The target is a DUF1499 domain-containing protein from a Planctomycetota bacterium.

Target sequence: MGCSTSDSEEHPGLKPVRVPIRRESVFEEAKNLASELPGWRVVRADEREFVIVCERAGGMLAPASTVTIRVEGPEGLPSATVHCSSESRGGLFARDRQNVLEFMTPFRRRVC

Starting minibinder: QSARRRRFFREYLESMVAVLAREEGVSPAEGEAFLREIERDPEKAIIESEWPRYPAGRLNPRLREKFRAFIRRRRR

Co-folded model of the target and the binder:
């Protein structure tokens, strides 16, 4: 039933990303990456809440999904945490874990 | 890639120097002077290599000590 990054995840690719970079700069990089991923469409990018909402179109057997990227961090400090979650609209072959990995893997390379 | 990483590291330095200036009660101009000095410091590369170890916005202890030494030299 969906997939979210969390500290309790054993797979390193599903843990949150923590970096010594200001949340505004991290947010901009997240937005840039989300805009580049094939099959992803950025539906909303909220610079006040540091949330990006994306839609990933469904395929032949894979459902459409909503991917949400959240950037957290204290104002004015170079410290940010990035979470990613995916929820699908039903379907037998939901790709939520794949969606999270497809964002987080290249994102980690950009900021770490 | 490396250009992006340099930009992020510069932002880290600027943010942390602003924090240090507030802690020491000195003007932003002293912070800017320190930033110019750190650009020439042979230990800058060490600070940059250690940078990822401080993801919670923690100050690199080398940077703190260098800032304090910089201020001490100017407070005679």
């Amino acid at each position: 039933m969906g997939c979210s990054t969390s500290d309790s995840e054993e797979h390193p690719g599903l843990k949150p990303v923590r970096v010594p970079i200001r949340r505004e700069s991290v947010f901009e990089e997240a937005k840039n990456l989300a805009s580049e991923l094939p099959g992803w469409r950025v539906v909303r990018a909220d610079e006040r809440e540091f949330v990006i909402v994306c839609e990933r179109a469904g395929g032949m057997l894979a459902p459409a999904s909503t991917v949400t990227i959240r950037v957290e961090g204290p104002e004015g400090l170079p410290s940010a945490t990035v979470h990613c979650s995916s929820e699908s609209r039903g379907g037998l072959f939901a790709r939520d874990r794949q969606n999270v990995l497809e964002f987080m893997t290249p994102f980690r390379r950009r900021v770490c | 890639q490396s250009a992006r990483r340099r930009r992020f590291f510069r932002e880290y330095l600027e943010s942390m120097v602003a924090v240090l200036a507030r802690e020491e009660g000195v003007s932003p101009a002293e912070g800017e002077a320190f930033l110019r000095e750190i650009e020439r410091d042979p230990e800058k590369a060490i600070i940059e290599s250690e940078w990822p170890r401080y993801p919670a916005g923690r100050l690199n202890p080398r940077l703190r000590e260098k800032f304090r030494a910089f201020i001490r030299r100017r407070r005679r």

All structures and binding outcomes here are computed predictions, and none has been measured.

The first variant is Arg4Ala + Ala56Asn + Gly57Ala. Arg4, in the binder's helix 1, forms a salt bridge with target Glu29 and lies against target Arg110, while loop residues Ala56 and Gly57 graze the target around Ser79. The predicted outcome against the starting design, our baseline, is a large loss. No reliable bound pose emerges. Losing the salt bridge could be responsible, as could restricting the loop by replacing its glycine.

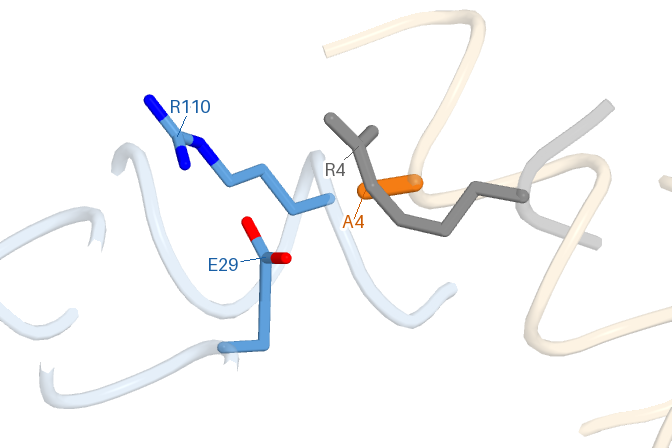
Arg4Ala beside target Glu29 and Arg110, with the old side chain gray, the new one orange and target residues blue. The close-ups each come from a single predicted structure, whose polar contacts are dashed; only those that persist from model to model count as bonds in the text.

Phe8Tyr + Trp51Arg changes two aromatics. Phe8 rests on target Ile21, Ser25 and Glu29; Trp51, in helix 3, covers target Pro20 and Ile21 and hydrogen-bonds to the Pro20 backbone. Carrying these swaps, the binder is expected to bind far worse than the baseline. It cannot be placed confidently, and neither swap can be blamed alone.

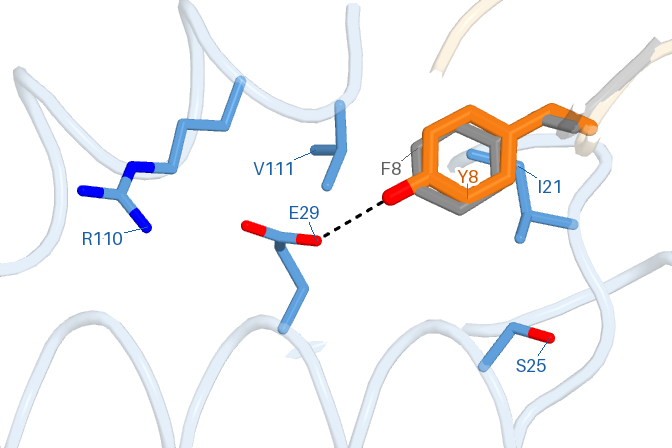
Phe8Tyr among target Ile21, Ser25 and Glu29.

Phe8Asn + Glu11Leu + Trp51Tyr alters the same aromatics plus Glu11, which pairs with target Arg22 and hydrogen-bonds to target Ser25. Predicted binding worsens sharply. The pose is uncertain, but asparagine offers less packing surface, and leucine can make neither polar contact.

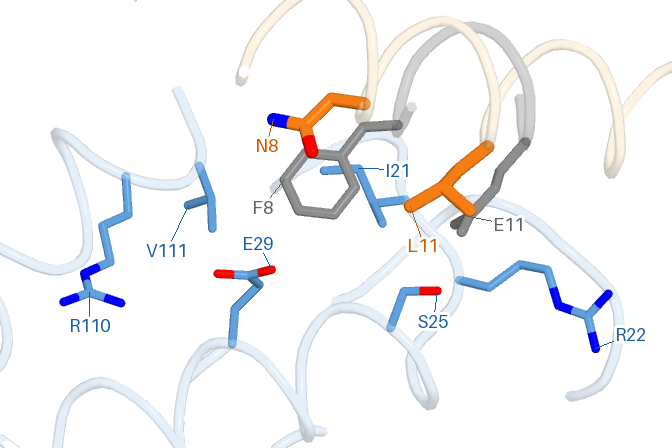
Phe8Asn + Glu11Leu near target Ile21, Arg22 and Ser25.

Arg4Ile + Phe8Met + Tyr12Met replaces helix 1 residues that meet target Glu29, Ile21 and Pro78, respectively. The computed result is a large loss, with no dependable pose. These nonpolar chains may be poor substitutes for a charge and two flat rings.

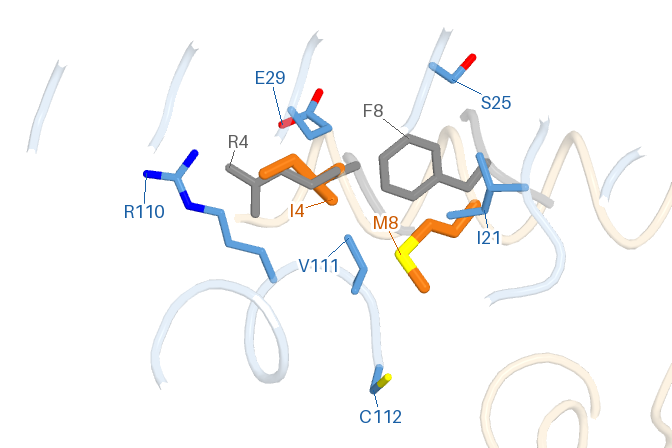
Arg4Ile + Phe8Met near target Ile21, Glu29 and Arg110.

Arg4Val + Tyr12Val + Pro55Phe revisits the partners of target Glu29 and Pro78. It also replaces loop residue Pro55, which leans on target Arg18 and Val19 and hydrogen-bonds through its backbone to target Ser79. This binder is predicted to bind far worse. Its placement is unresolved; short, branched valines may both lose reach and weaken the helix.

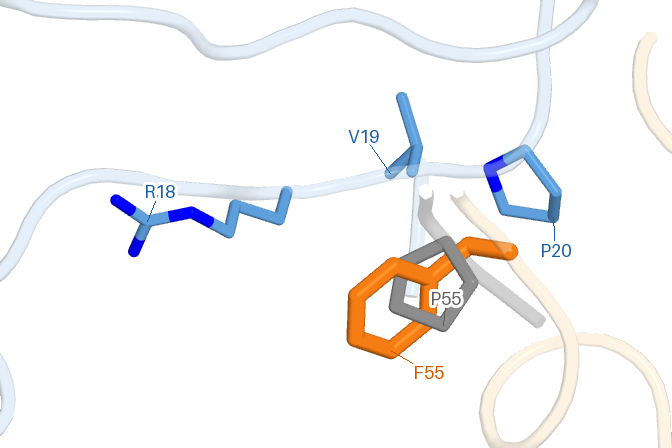
Pro55Phe beside target Arg18, Val19 and Pro20.

In Phe8Ile + Glu11Ala + Met16Phe, the outgoing residues supply the ring on target Ile21, a salt bridge to target Arg22 and packing against target Pro78. Modelled binding falls steeply, leaving no convincing complex. Removing the ring and the acid together is a plausible cause.

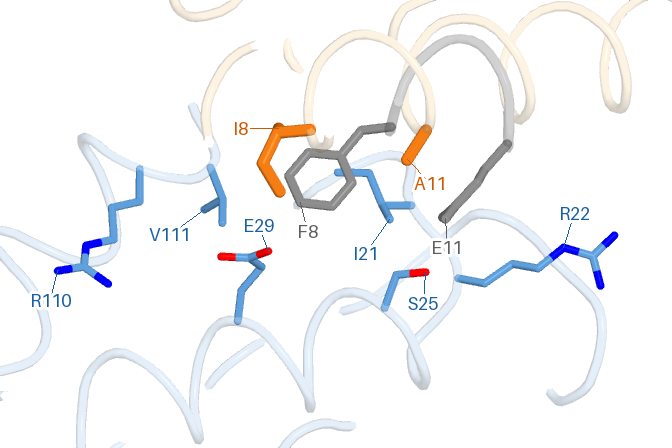
Phe8Ile + Glu11Ala near target Ile21, Arg22 and Ser25.

Tyr12Phe + Val19Leu removes a hydroxyl from the ring on target Pro78 and enlarges a residue that just brushes target Leu77. The prediction is a large loss, without a trustworthy pose. The contacts do not explain this, since Tyr12 shows no hydrogen bond to the target.

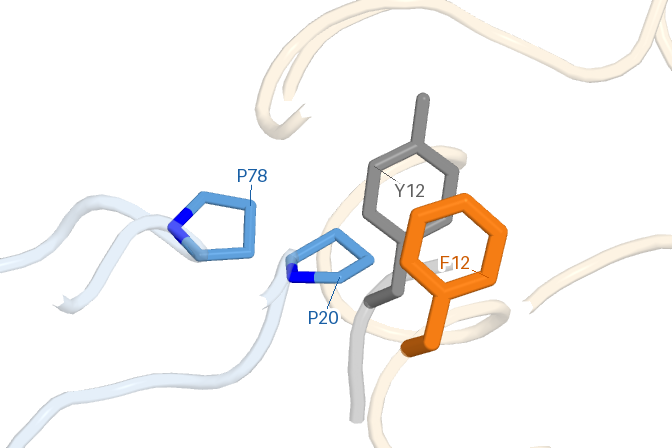
Tyr12Phe beside target Pro20 and Pro78.

Phe8Gln + Glu11Arg + Met16Gly again changes residues facing target Ile21, Arg22 and Pro78. With these swaps, the binder is expected to bind much more weakly. No clear pose results. Arginine may repel target Arg22, and glycine both removes packing and tends to loosen helices.

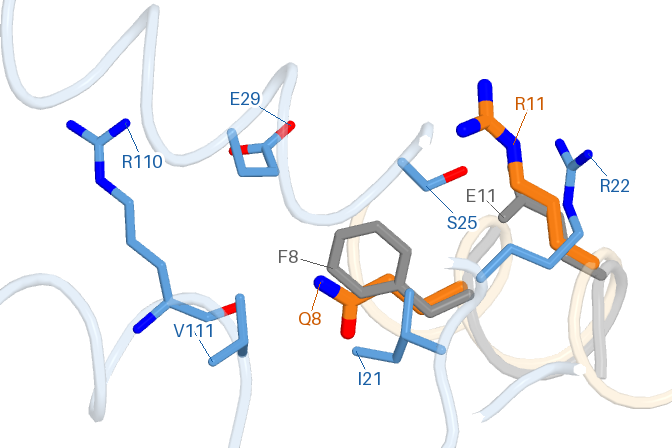
Phe8Gln + Glu11Arg, laid onto the baseline pose, near target Ile21, Arg22 and Ser25.

Arg4Asp + Pro52Tyr reverses the charge paired with target Glu29 and replaces a helix 3 proline that skims target Pro20. Predicted binding worsens greatly. The binder finds no settled position, perhaps because an attraction to Glu29 becomes a repulsion.

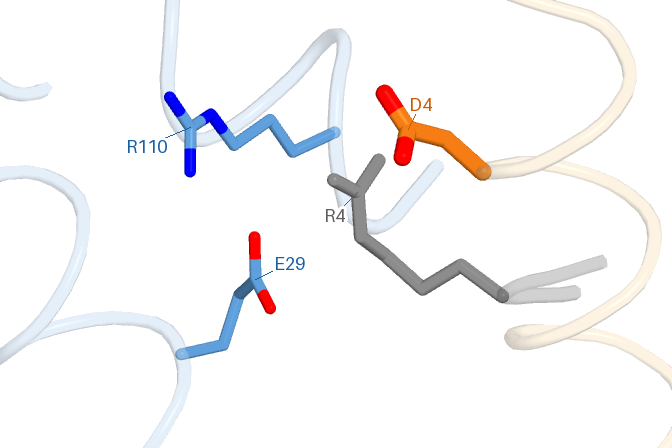
Arg4Asp beside target Glu29 and Arg110.

Arg7Ile + Glu11Tyr + Pro55Gln replaces salt-bridge partners of target Glu29 and Arg22, along with the proline on target Arg18 and Val19. The computed outcome is a large loss. The geometry is unreliable, though giving up both charge pairs probably contributes.

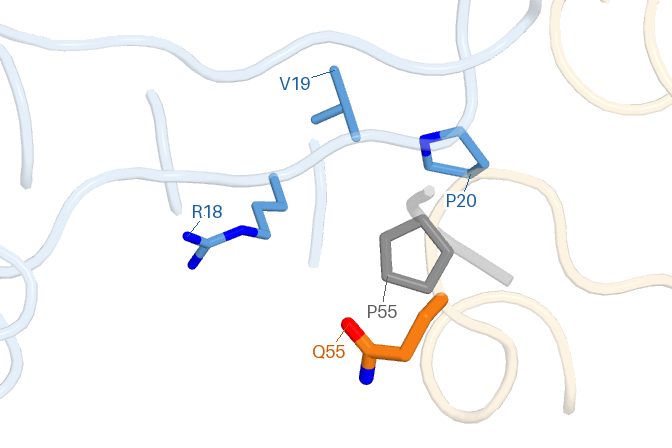
Pro55Gln beside target Arg18, Val19 and Pro20.

Next comes Ser15Asp + Ala56Pro + Ile71Val. Ser15 sits against target Pro78, Ala56 grazes target Ser79, and Ile71, in helix 4, has no lasting target contact. This binder is predicted to bind far better, and it becomes the baseline. Asp15 keeps the Pro78 contact and forms a salt bridge with target Arg22, which binder Glu14 now pairs with too. Pro56 lies across target Arg18, Val19, Pro20 and Ser79, although some contacts elsewhere lapse, including binder Trp51 on target Ile21. Charge matching and a stiffer, better-packed loop are both likely contributors, but their effects cannot be separated.

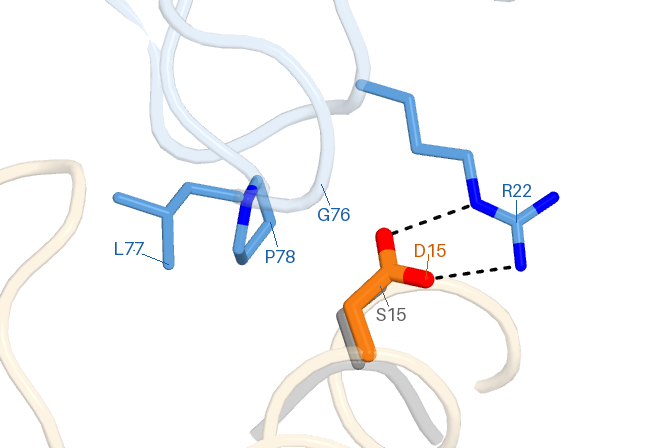
Ser15Asp near target Arg22, Leu77 and Pro78.

On this background, Phe8Tyr + Ile38Leu changes the ring now touching target Ile21, Ser25, Glu29 and Val111, plus a helix 2 residue outside the interface. Predicted binding improves, and both swaps carry forward. Tyr8 retains most of the packing and hydrogen-bonds to Glu29, while binder Arg7 loses its salt bridge there. The new bond may help. The earlier loss with Phe8Tyr may therefore reflect its companion, Trp51Arg, or the different background.

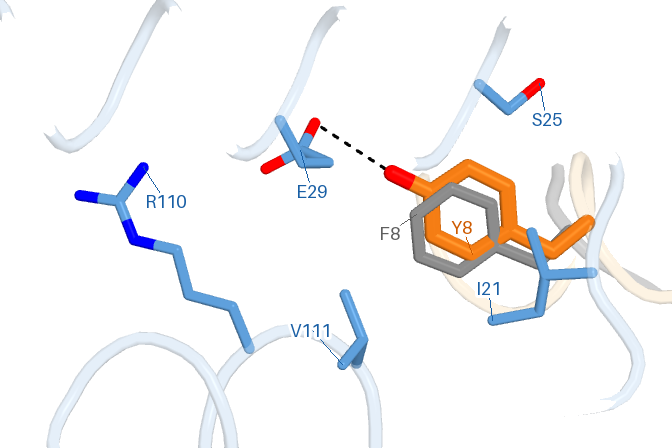
Phe8Tyr among target Ile21, Ser25, Glu29 and Val111.

Lys44Leu + Ser49Ala + Trp51Arg lies within helix 3. Of these residues only Trp51 steadily touches the target, packing against Pro20 and bonding to its backbone. The modelled outcome is a loss. Arg51 keeps the packing but drops the hydrogen bond, which may outweigh contacts gained along helix 1.

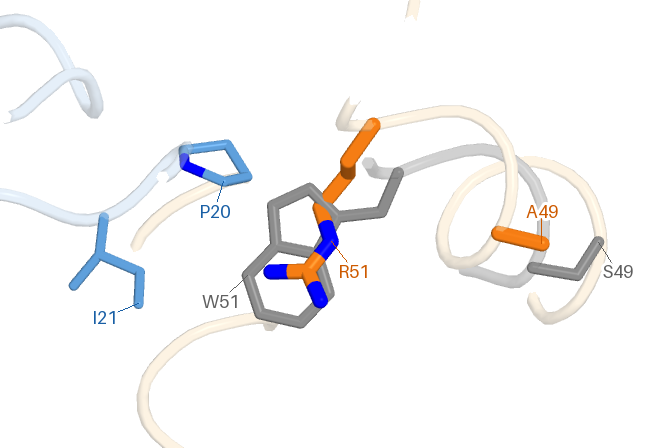
Ser49Ala + Trp51Arg near target Pro20 and Ile21.

Val19Ala + Trp51Arg pairs that same swap at target Pro20 with trimming of the valine near target Leu77. The binder is expected to bind far worse and has no reliable pose. Losing tryptophan again looks costly, but Val19's faint contact does not explain the deeper drop.

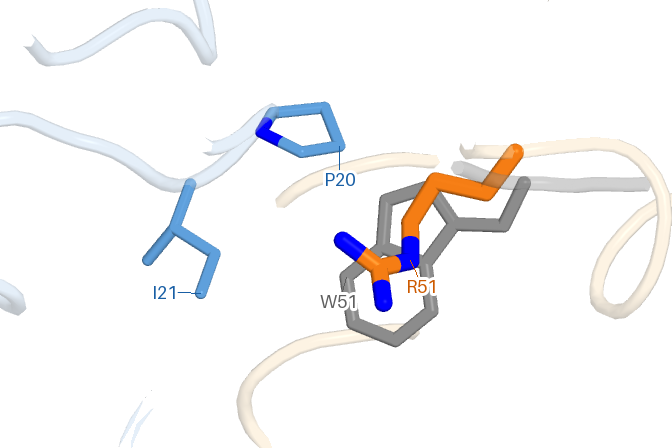
Trp51Arg, laid onto the baseline pose, beside target Pro20 and Ile21.

In Arg4Lys + Arg5Leu + Arg7Tyr, the outgoing Arg4 pairs with target Glu29, Arg5 hydrogen-bonds to the backbone of target Cys112, and Arg7 only brushes target Ser25. Computed binding worsens markedly, and the pose becomes uncertain. Lysine preserves charge but may not match arginine's reach, while leucine's side chain cannot donate a hydrogen bond.

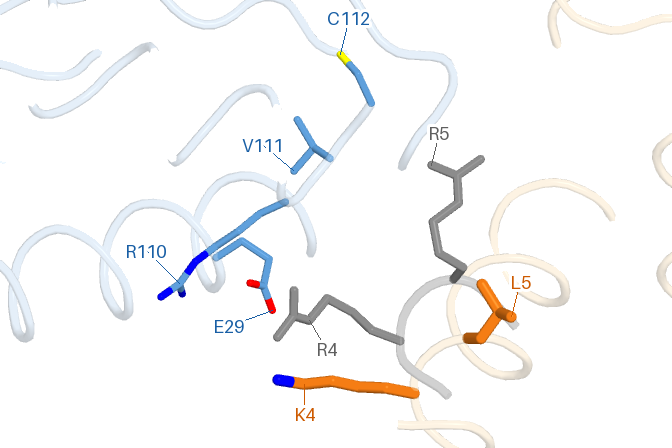
Arg4Lys + Arg5Leu, laid onto the baseline pose, near target Glu29, Arg110 and Cys112.

Tyr8Trp + Tyr54Ser + Arg68Glu enlarges the ring that rests on target Ile21 and Ser25 and bonds to target Glu29; neither Tyr54 nor Arg68 steadily meets the target. The predicted outcome is a gain, making this the baseline. Trp8 gives up the hydrogen bond but packs against target Ile21, Glu29 and Val111. In the binder's loop, Ser54 grazes target Pro20, Pro56 trades target Leu77 and Pro78 for Arg18 and Val19, and Gly57 gains a backbone-to-backbone hydrogen bond with Pro78. Either the broader ring or the reseated loop could account for the gain.

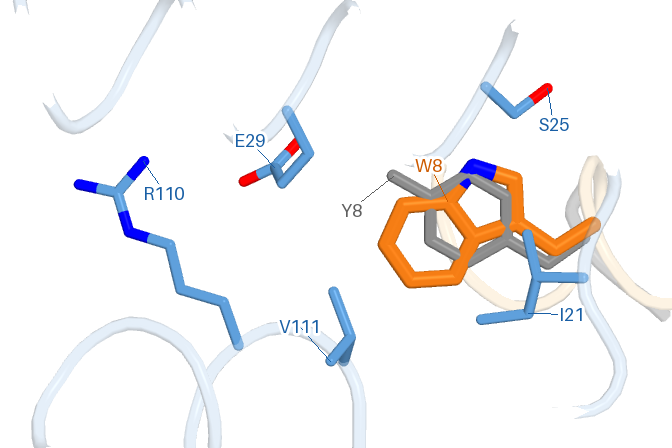
Tyr8Trp among target Ile21, Glu29 and Val111.

Glu11Tyr + Tyr12Phe + Asp15Tyr replaces two acids touching target Arg22 and alters the ring on target Pro78. Carrying these swaps, the binder is predicted to bind far worse than the baseline. No credible pose remains, possibly because the bulky, neutral tyrosines crowd Arg22 and remove Asp15's salt bridge.

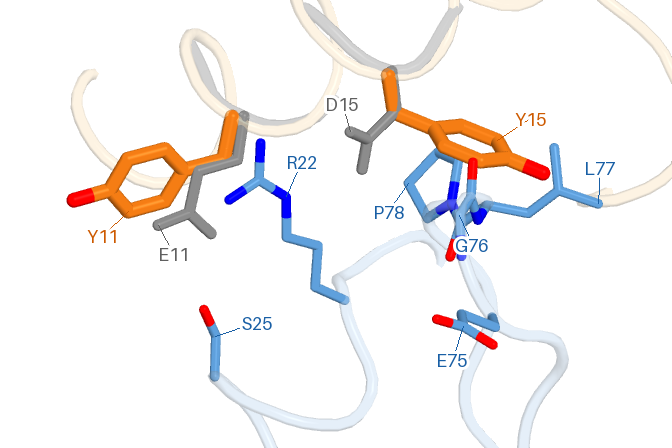
Glu11Tyr + Asp15Tyr, laid onto the baseline pose, near target Arg22, Ser25 and Pro78.

The best design overall carries Phe8Trp + Ser15Asp + Ile38Leu + Tyr54Ser + Ala56Pro + Arg68Glu + Ile71Val and is predicted to bind far better than the start, with a confidently modelled interface.

Final sequence: QSARRRRWFREYLEDMVAVLAREEGVSPAEGEAFLRELERDPEKAIIESEWPRSPPGRLNPRLREKFEAFVRRRRR

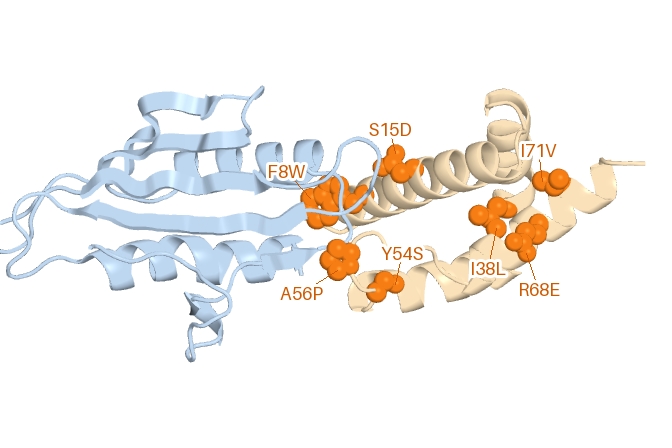
The final complex, with the target pale blue, the binder pale orange and side chains that differ from the start as orange spheres.

Against this target, the predictions favor a helix 1 that combines matched charges with aromatic packing. Binder Arg4 pairs with target Glu29, Arg5 reaches the target's C-terminal backbone, and acids at positions 11, 14 and 15 gather around target Arg22. Position 8 suits an aromatic ring, tryptophan in the best design, against target Ile21 and Val111, while binder Tyr12 and Met16 cover target Pro78. Beyond that helix, the predictions favor Trp51 on target Pro20, Pro56 against target Arg18, Val19 and Ser79, and Gly57 bonded to the target's Pro78 backbone.

They disfavor variants that strip the arginines from helix 1, replace the acids facing target Arg22, put a nonaromatic residue at position 8, or give up Tyr12, Trp51 or Pro55. Every variant combines swaps, so each of these preferences is an inference from changes made together.